# Side-chain replacements in a nanobody designed against SEC

The target is the putative UDP-N-acetylglucosamine--peptide N-acetylglucosaminyltransferase SEC of flowering plants (Mesangiospermae), and the sequence used may cover only one domain. The site is a largely helical surface that mixes nonpolar and polar side chains. The binder is a 117-residue nanobody, with both chains numbered sequentially. All structures and binding outcomes here are computational estimates, and none has been measured.

Target sequence: MHQGNYADAITCYTEVHRIDPTAADALVNRGNKFKEIDRVNEAIQDYVQAATIRPNMPEAHANLASAYKDSGLVETAIISYKQALRLRPDFPEATSCILYSVSVTRKTEMACFEMLKKLLEGK

Starting nanobody: QVQLVESGGGLVQPGGSLRLSCAASRSISIFDIAGWYRQAPGKERESVASHFPTGLTEYADSVKGRFTISRDNAKNTVYLQMNSLKPEDTAVYYCTTRNILTGRPSWGQGTQVTVSS

In silico complex, binder last:
Amino acid sequence: MHQGNYADAITCYTEVHRIDPTAADALVNRGNKFKEIDRVNEAIQDYVQAATIRPNMPEAHANLASAYKDSGLVETAIISYKQALRLRPDFPEATSCILYSVSVTRKTEMACFEMLKKLLEGK
Amino acid sequence: QVQLVESGGGLVQPGGSLRLSCAASRSISIFDIAGWYRQAPGKERESVASHFPTGLTEYADSVKGRFTISRDNAKNTVYLQMNSLKPEDTAVYYCTTRNILTGRPSWGQGTQVTVSS
């Protein structure tokens, strides 16, 4: 694969954000590229800023949660996944990621599964 | 290292209110999780309220609807508004911050809250 593709994309989204600091989509896209090259902390920074600019953007919260999970901040990840689901209830990737994150790191799996069932049922 | 100083604790009757303050020695960044923990005598320290990056908040079930965490960026201060206090809320309350990029938490020394009839 051509390594320049990620650097070119990051440079492009950086310029979009410099020209328009409120372009939350550019931050999410740049964060995605950072995550693809394992620069997870830079991805987190971009996703936090995107969600701050546009709090009702479910992709920003879901991508942030995935980056938190990859950084070992699993309880924080669950909170961000819940927000993504509040904004878009039929978000299967966020639902699956919550279930996986809870099952891998939690102290009591059954209590966590019951909480997740309530979230999925809208309770 | 961020230094955190809690204040606002004290003795209050059941049903009363208190507002805890946590003054930070440096700016609290948008990448910081700010939080309040408490420890009652003979019990383990438990999370009470957290203020996450992006502005999301989370509360322990036992305090939902009664406690509110907030942040004043201009004063580098985190607050915990505690309403409808119960004897079960008696504890030492600790302020904490953790930068999500660097990982290390900072803790205050605590402020005593006593709710007694």

In the starting model, all three binder loops reach the site. CDR1 places F31 against target Q45 and V48. CDR2 contributes F52, P53, T54, L56 and E58, which together cover target V48, A51, T76, I79 and Q83. CDR3 brings I100 and L101 to target N41, I44, Q45, Y68 and L73. Each trial makes one replacement in the best design so far and is compared with that design.

Trial 1. F52Y adds a hydroxyl to a CDR2 ring that rests against target T76 and I79. The variant's predicted binding is weaker than that of the starting design, which is retained. No reliable bound arrangement emerges. One possibility is that the hydroxyl lacks room or a polar partner at this contact.

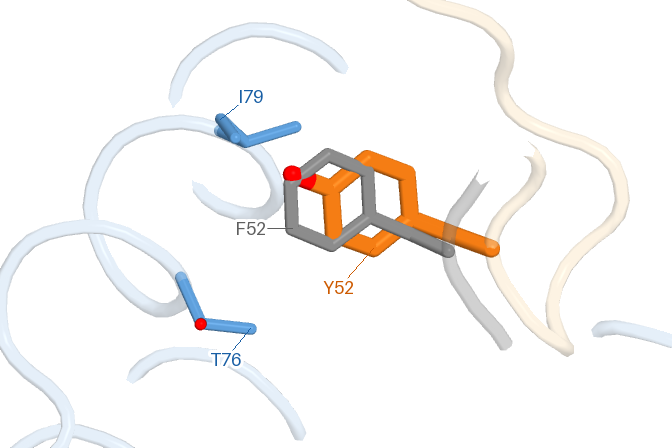
F52Y beside target T76 and I79, with the old side chain in gray, the new one in orange and target residues in blue. In every panel, a dashed line is a polar contact in that particular model; the text counts only contacts that most of the models share.

Trial 2. L56V shortens a CDR2 side chain that touches target Q83. With it, the binder is expected to grip the target about as well as before, and L56 is kept. V56 still reaches Q83, while binder T54 gains contact with target H61 and binder E58 forms a salt bridge with target K82. These additions bring no clear net benefit, but a smaller aliphatic residue appears tolerable here.

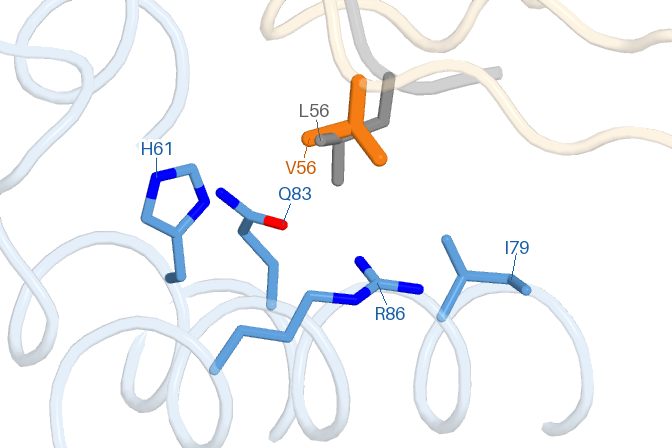
L56V with target H61, I79, Q83 and R86.

Trial 3. L101M exchanges the branched CDR3 leucine lying against target N41, I44 and Q45 for an unbranched side chain. In the modelled complex, the variant binds less favorably than the starting design and is set aside. Its placement is uncertain. Methionine is similarly nonpolar, so the loss may reflect its different shape and greater flexibility.

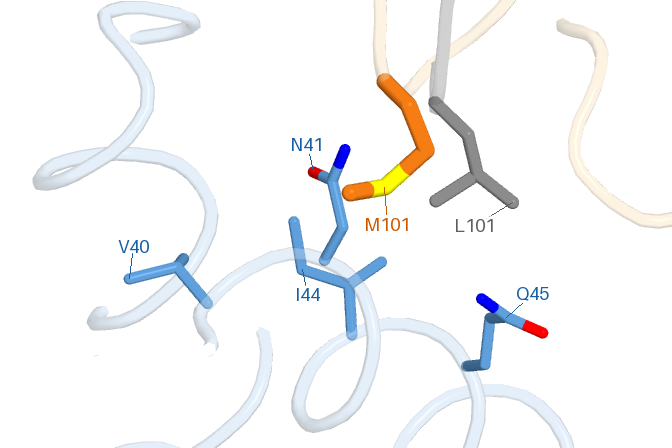
L101M laid onto the earlier design's pose, near target V40, N41, I44 and Q45.

Trial 4. L56F puts an aromatic ring at the CDR2 position next to target Q83. Computed binding is weaker than that of the starting design, so leucine remains. The model does not settle on a dependable complex. Since valine is tolerated, the ring may be too bulky or rigid for this position.

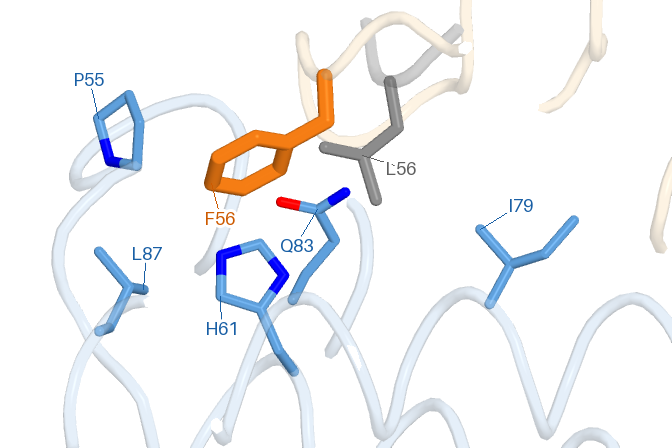
L56F with target P55, H61, I79, Q83 and L87.

Trial 5. F31D substitutes a short acidic side chain for the CDR1 ring covering target Q45 and V48. This binder is predicted to hold the target less well, and the replacement is dropped. No trustworthy contacts can be assigned. Aspartate probably gives up nonpolar coverage of V48 while bringing a charge that is costly to shield from water.

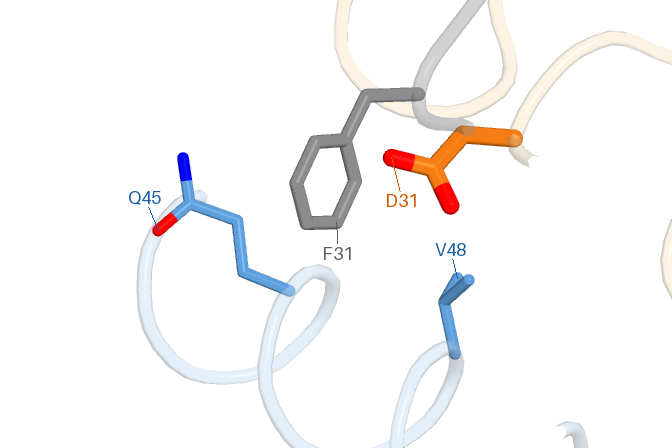
F31D beside target Q45 and V48.

Trial 6. F31V replaces the same ring, over target Q45 and V48, with a small branched hydrocarbon. The variant is calculated to bind less favorably than the starting design and is not kept. Its bound position is unresolved. Nonpolar character alone seems insufficient, perhaps because valine lacks the ring's broad, flat face.

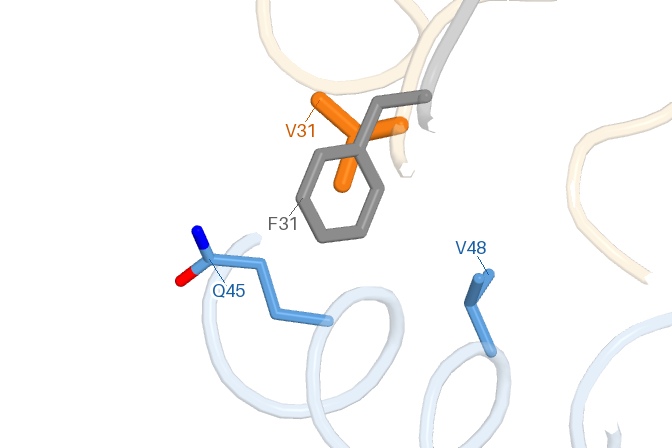
F31V beside target Q45 and V48.

Trial 7. L101G removes the CDR3 side chain that meets target N41, I44 and Q45. Predicted binding is weaker, and the starting design stands. The prediction yields no convincing complex. Glycine leaves nothing to cover I44 and may also loosen the loop.

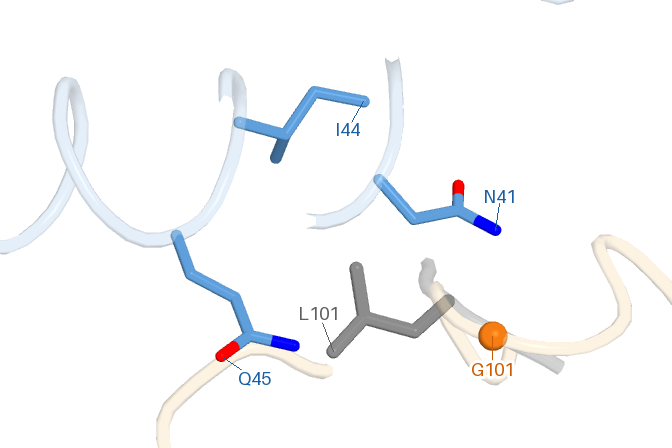
L101G with target N41, I44 and Q45.

Trial 8. P53E introduces a flexible acidic residue where a CDR2 proline touches target V48. The binder's expected grip worsens, so proline stays. The variant cannot be placed with confidence. Either the charge beside a nonpolar residue or the loss of proline's backbone restraint could be responsible.

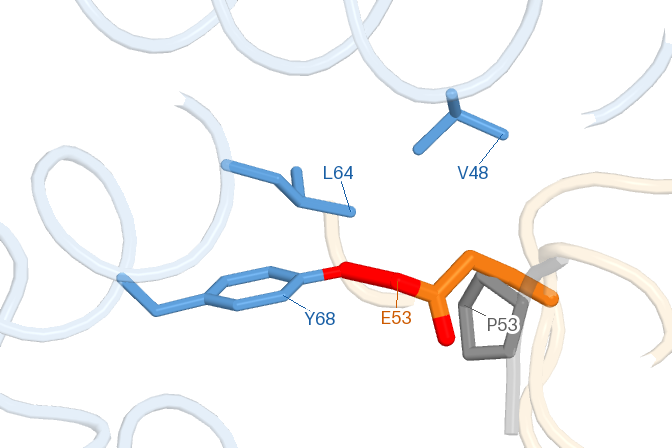
P53E with target V48, L64 and Y68.

Trial 9. I30L moves the branch point of a CDR1 side chain that only grazes target V48. The modelled variant binds less favorably than the starting design and is discarded. It has no well-defined bound arrangement. So marginal a contact does not explain the result, although isoleucine might help shape the loop.

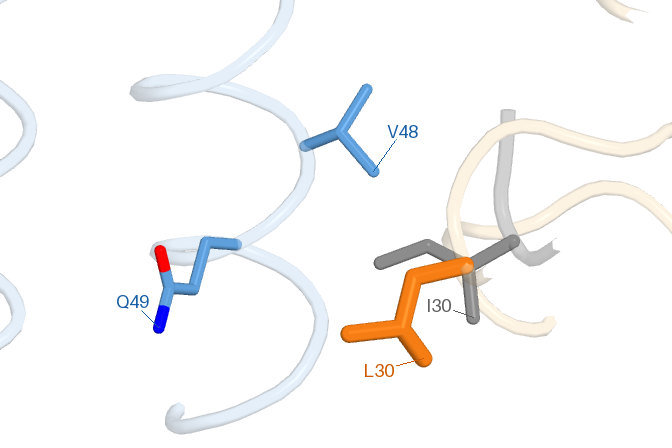
I30L near target V48 and Q49.

Trial 10. F31E places glutamate at the CDR1 position facing target Q45 and V48. Its computed binding is weaker than that of the starting design, and F31 is retained. The complex is again uncertain. The extra reach relative to aspartate apparently does not make an acid a substitute for the ring.

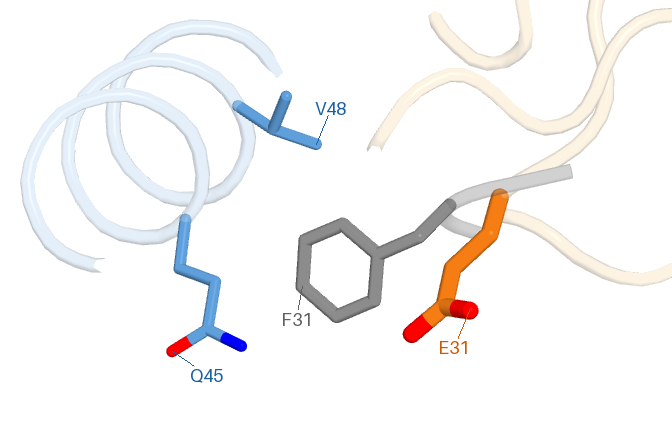
F31E beside target Q45 and V48.

Trial 11. F31Y adds a hydroxyl to the CDR1 ring that lies over target Q45 and V48. With this replacement, the binder is predicted to grip the target better, and it becomes the best design so far. Y31 preserves both contacts and forms a hydrogen bond with target Q49. The gain plausibly comes from keeping the aromatic face while reaching a polar partner, something not seen for the same replacement at binder position 52.

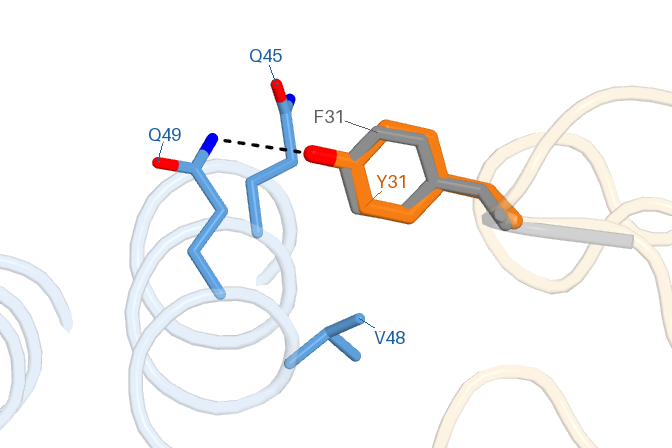
F31Y with target Q45, V48 and Q49.

Trial 12. Y31L puts leucine in place of the tyrosine that covers target Q45 and V48 and hydrogen-bonds to Q49. In the calculations, this variant binds far less favorably than the best design so far, so Y31 stays. No credible bound geometry is found. Leucine offers neither a flat ring nor a hydroxyl, and both losses may contribute.

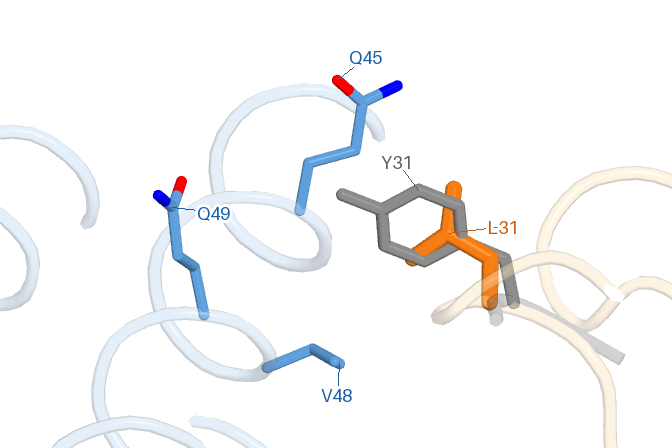
Y31L with target Q45, V48 and Q49.

Trial 13. I100V trims a methyl group from a CDR3 residue that, in the current model, contacts target I44 and Y68. Predicted binding is stronger than that of the best design so far, and F31Y+I100V is carried forward. V100 keeps Y68 and touches L73 instead of I44. The smaller side chain may sit more comfortably in this nonpolar patch, though the exchange of contacts does not itself explain the gain.

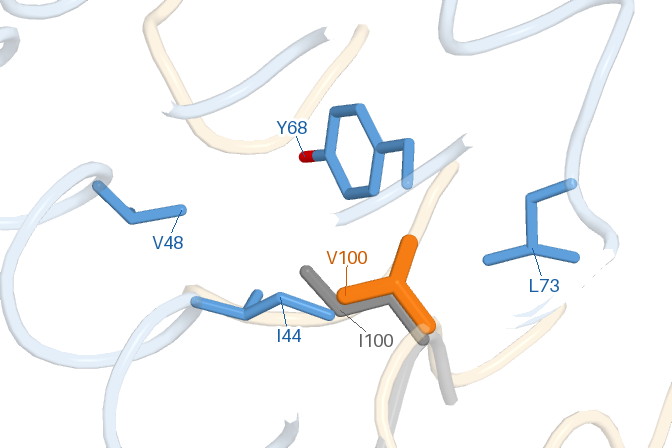
I100V with target I44, V48, Y68 and L73.

Trial 14. L101I alters the branching of the CDR3 leucine, which now contacts target N41, I44 and Q45 and also hydrogen-bonds to N41 through its backbone. The binder is expected to hold the target less well, and L101 is retained. I101 touches the same residues, but the hydrogen bond disappears. Branching closer to the main chain may shift the backbone away from N41.

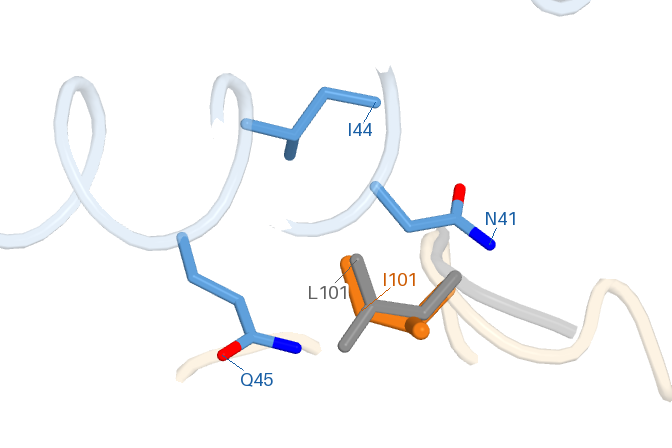
L101I with target N41, I44 and Q45.

Trial 15. T54A reduces a CDR2 side chain facing target A51 to a methyl group. In the modelled complex, the variant binds more favorably, making F31Y+T54A+I100V the best design so far. A54 still touches A51, and binder I30 now makes firmer contact with target V48. Removing threonine's bulk and hydroxyl may let the loops settle closer to this nonpolar surface.

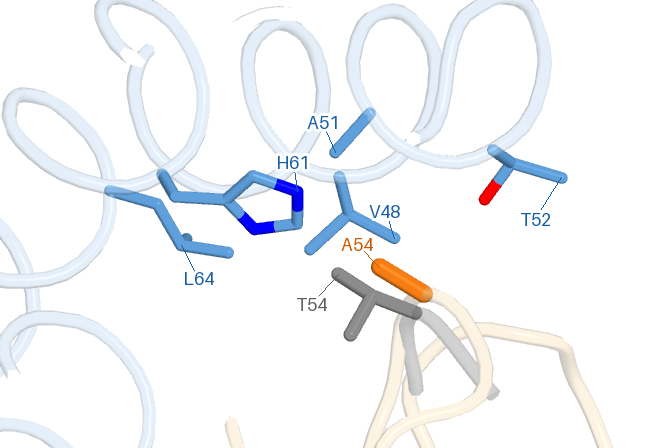
T54A with target V48, A51, T52, H61 and L64.

Trial 16. Y31V places valine where the CDR1 tyrosine meets target Q45 and V48 and bonds to Q49. Computed binding is weaker than that of the best design so far, and the replacement is not adopted. V31 maintains contact with Q45 and V48 but cannot supply the hydrogen bond. Because valine also trails phenylalanine in trial 6, the missing ring probably matters as well.

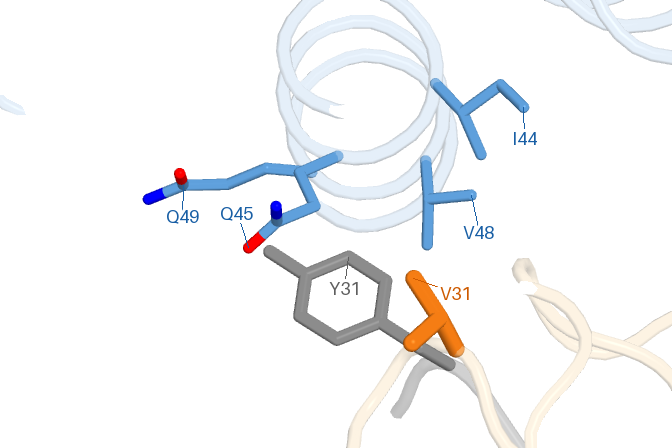
Y31V with target I44, Q45, V48 and Q49.

Trial 17. L101Q introduces an amide at the CDR3 position that contacts target N41, I44 and Q45 and makes a backbone hydrogen bond to N41. The predicted grip is far worse, so leucine stays. Q101 touches only N41, without the hydrogen bond, and binder I30 loses its contact with target V48. Despite its polar neighbors, this position appears to need a nonpolar side chain of leucine's particular shape.

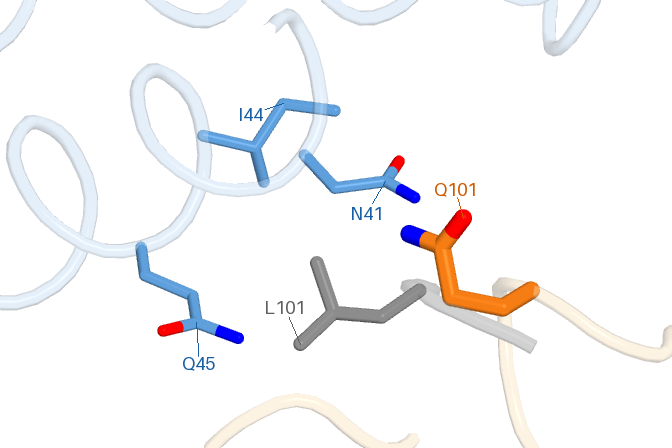
L101Q with target N41, I44 and Q45.

Trial 18. Y59W enlarges a CDR2 aromatic residue that has no consistent contact with the target. The variant is calculated to bind about as favorably as the best design so far, which keeps Y59. W59 also stays clear of the target, the likely reason the replacement has little effect.

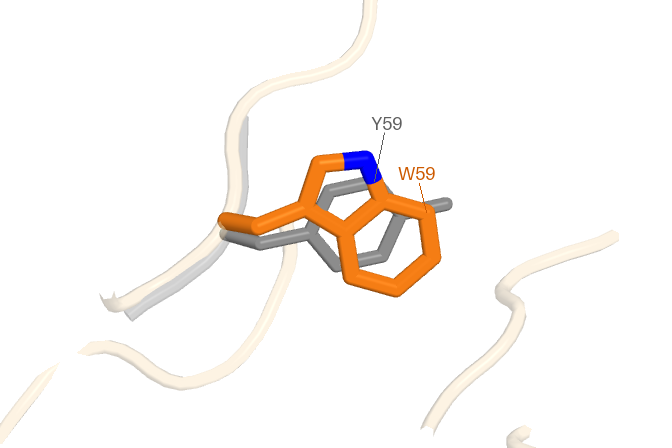
Y59W, with no target residue close enough to be drawn.

Trial 19. Y31H substitutes a smaller, more polar ring for the tyrosine that engages target Q45, V48 and Q49. Its predicted binding is far weaker than that of the best design so far, and Y31 is retained. H31 touches I44 and Q45, giving up V48 and the hydrogen bond to Q49, while binder L101 no longer lies against target N41 and Q45. Aromaticity alone seems insufficient, and the disturbance appears to spread to CDR3.

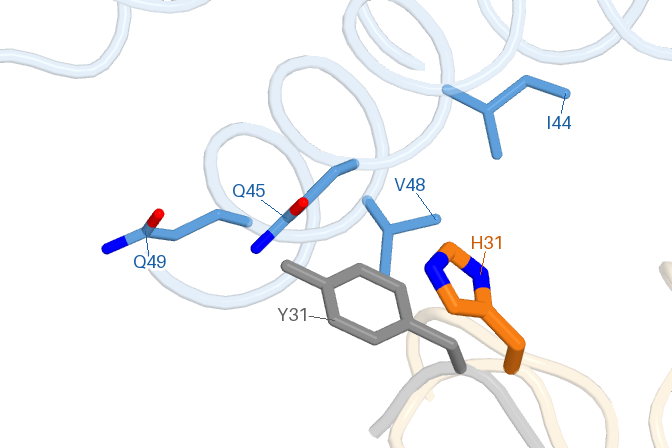
Y31H with target I44, Q45, V48 and Q49.

The best design overall is F31Y+T54A+I100V. Its predicted binding is far stronger than that of the starting nanobody, and its interface is modelled with confidence.

Final nanobody: QVQLVESGGGLVQPGGSLRLSCAASRSISIYDIAGWYRQAPGKERESVASHFPAGLTEYADSVKGRFTISRDNAKNTVYLQMNSLKPEDTAVYYCTTRNVLTGRPSWGQGTQVTVSS

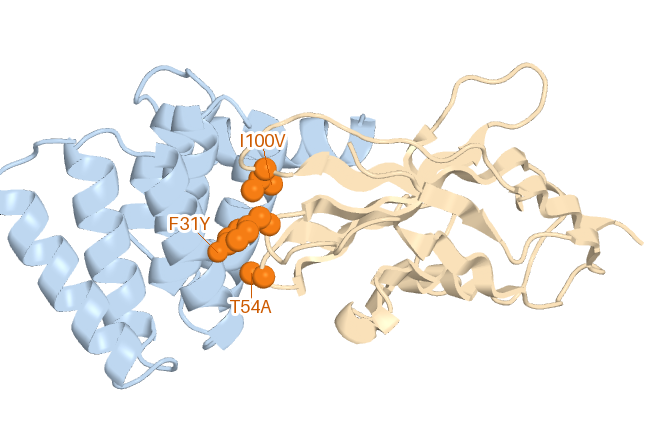
The final complex, with the target in pale blue, the binder in pale orange and the side chains that differ from the start as orange spheres.

For this target, the predictions favor closely fitted, mostly nonpolar contacts with well-placed hydrogen bonds. Binder position 31 does best with tyrosine, which covers target Q45 and V48 and bonds to Q49. Position 101 does best with leucine, which lies against target N41, I44 and Q45 while its backbone bonds to N41. Small nonpolar residues are preferred at position 54, where alanine faces target A51, and at position 100, where valine meets target Y68. Binder I30 and P53 at target V48, and F52 at target T76 and I79, each outperform the one alternative tried. Position 56, beside target I79 and Q83, accepts leucine or valine.

The predictions argue against acidic, aliphatic or histidine side chains at binder position 31, and against methionine, glycine, isoleucine or glutamine at 101. They also disfavor leucine at 30, an added hydroxyl at 52, glutamate at 53 and phenylalanine at 56.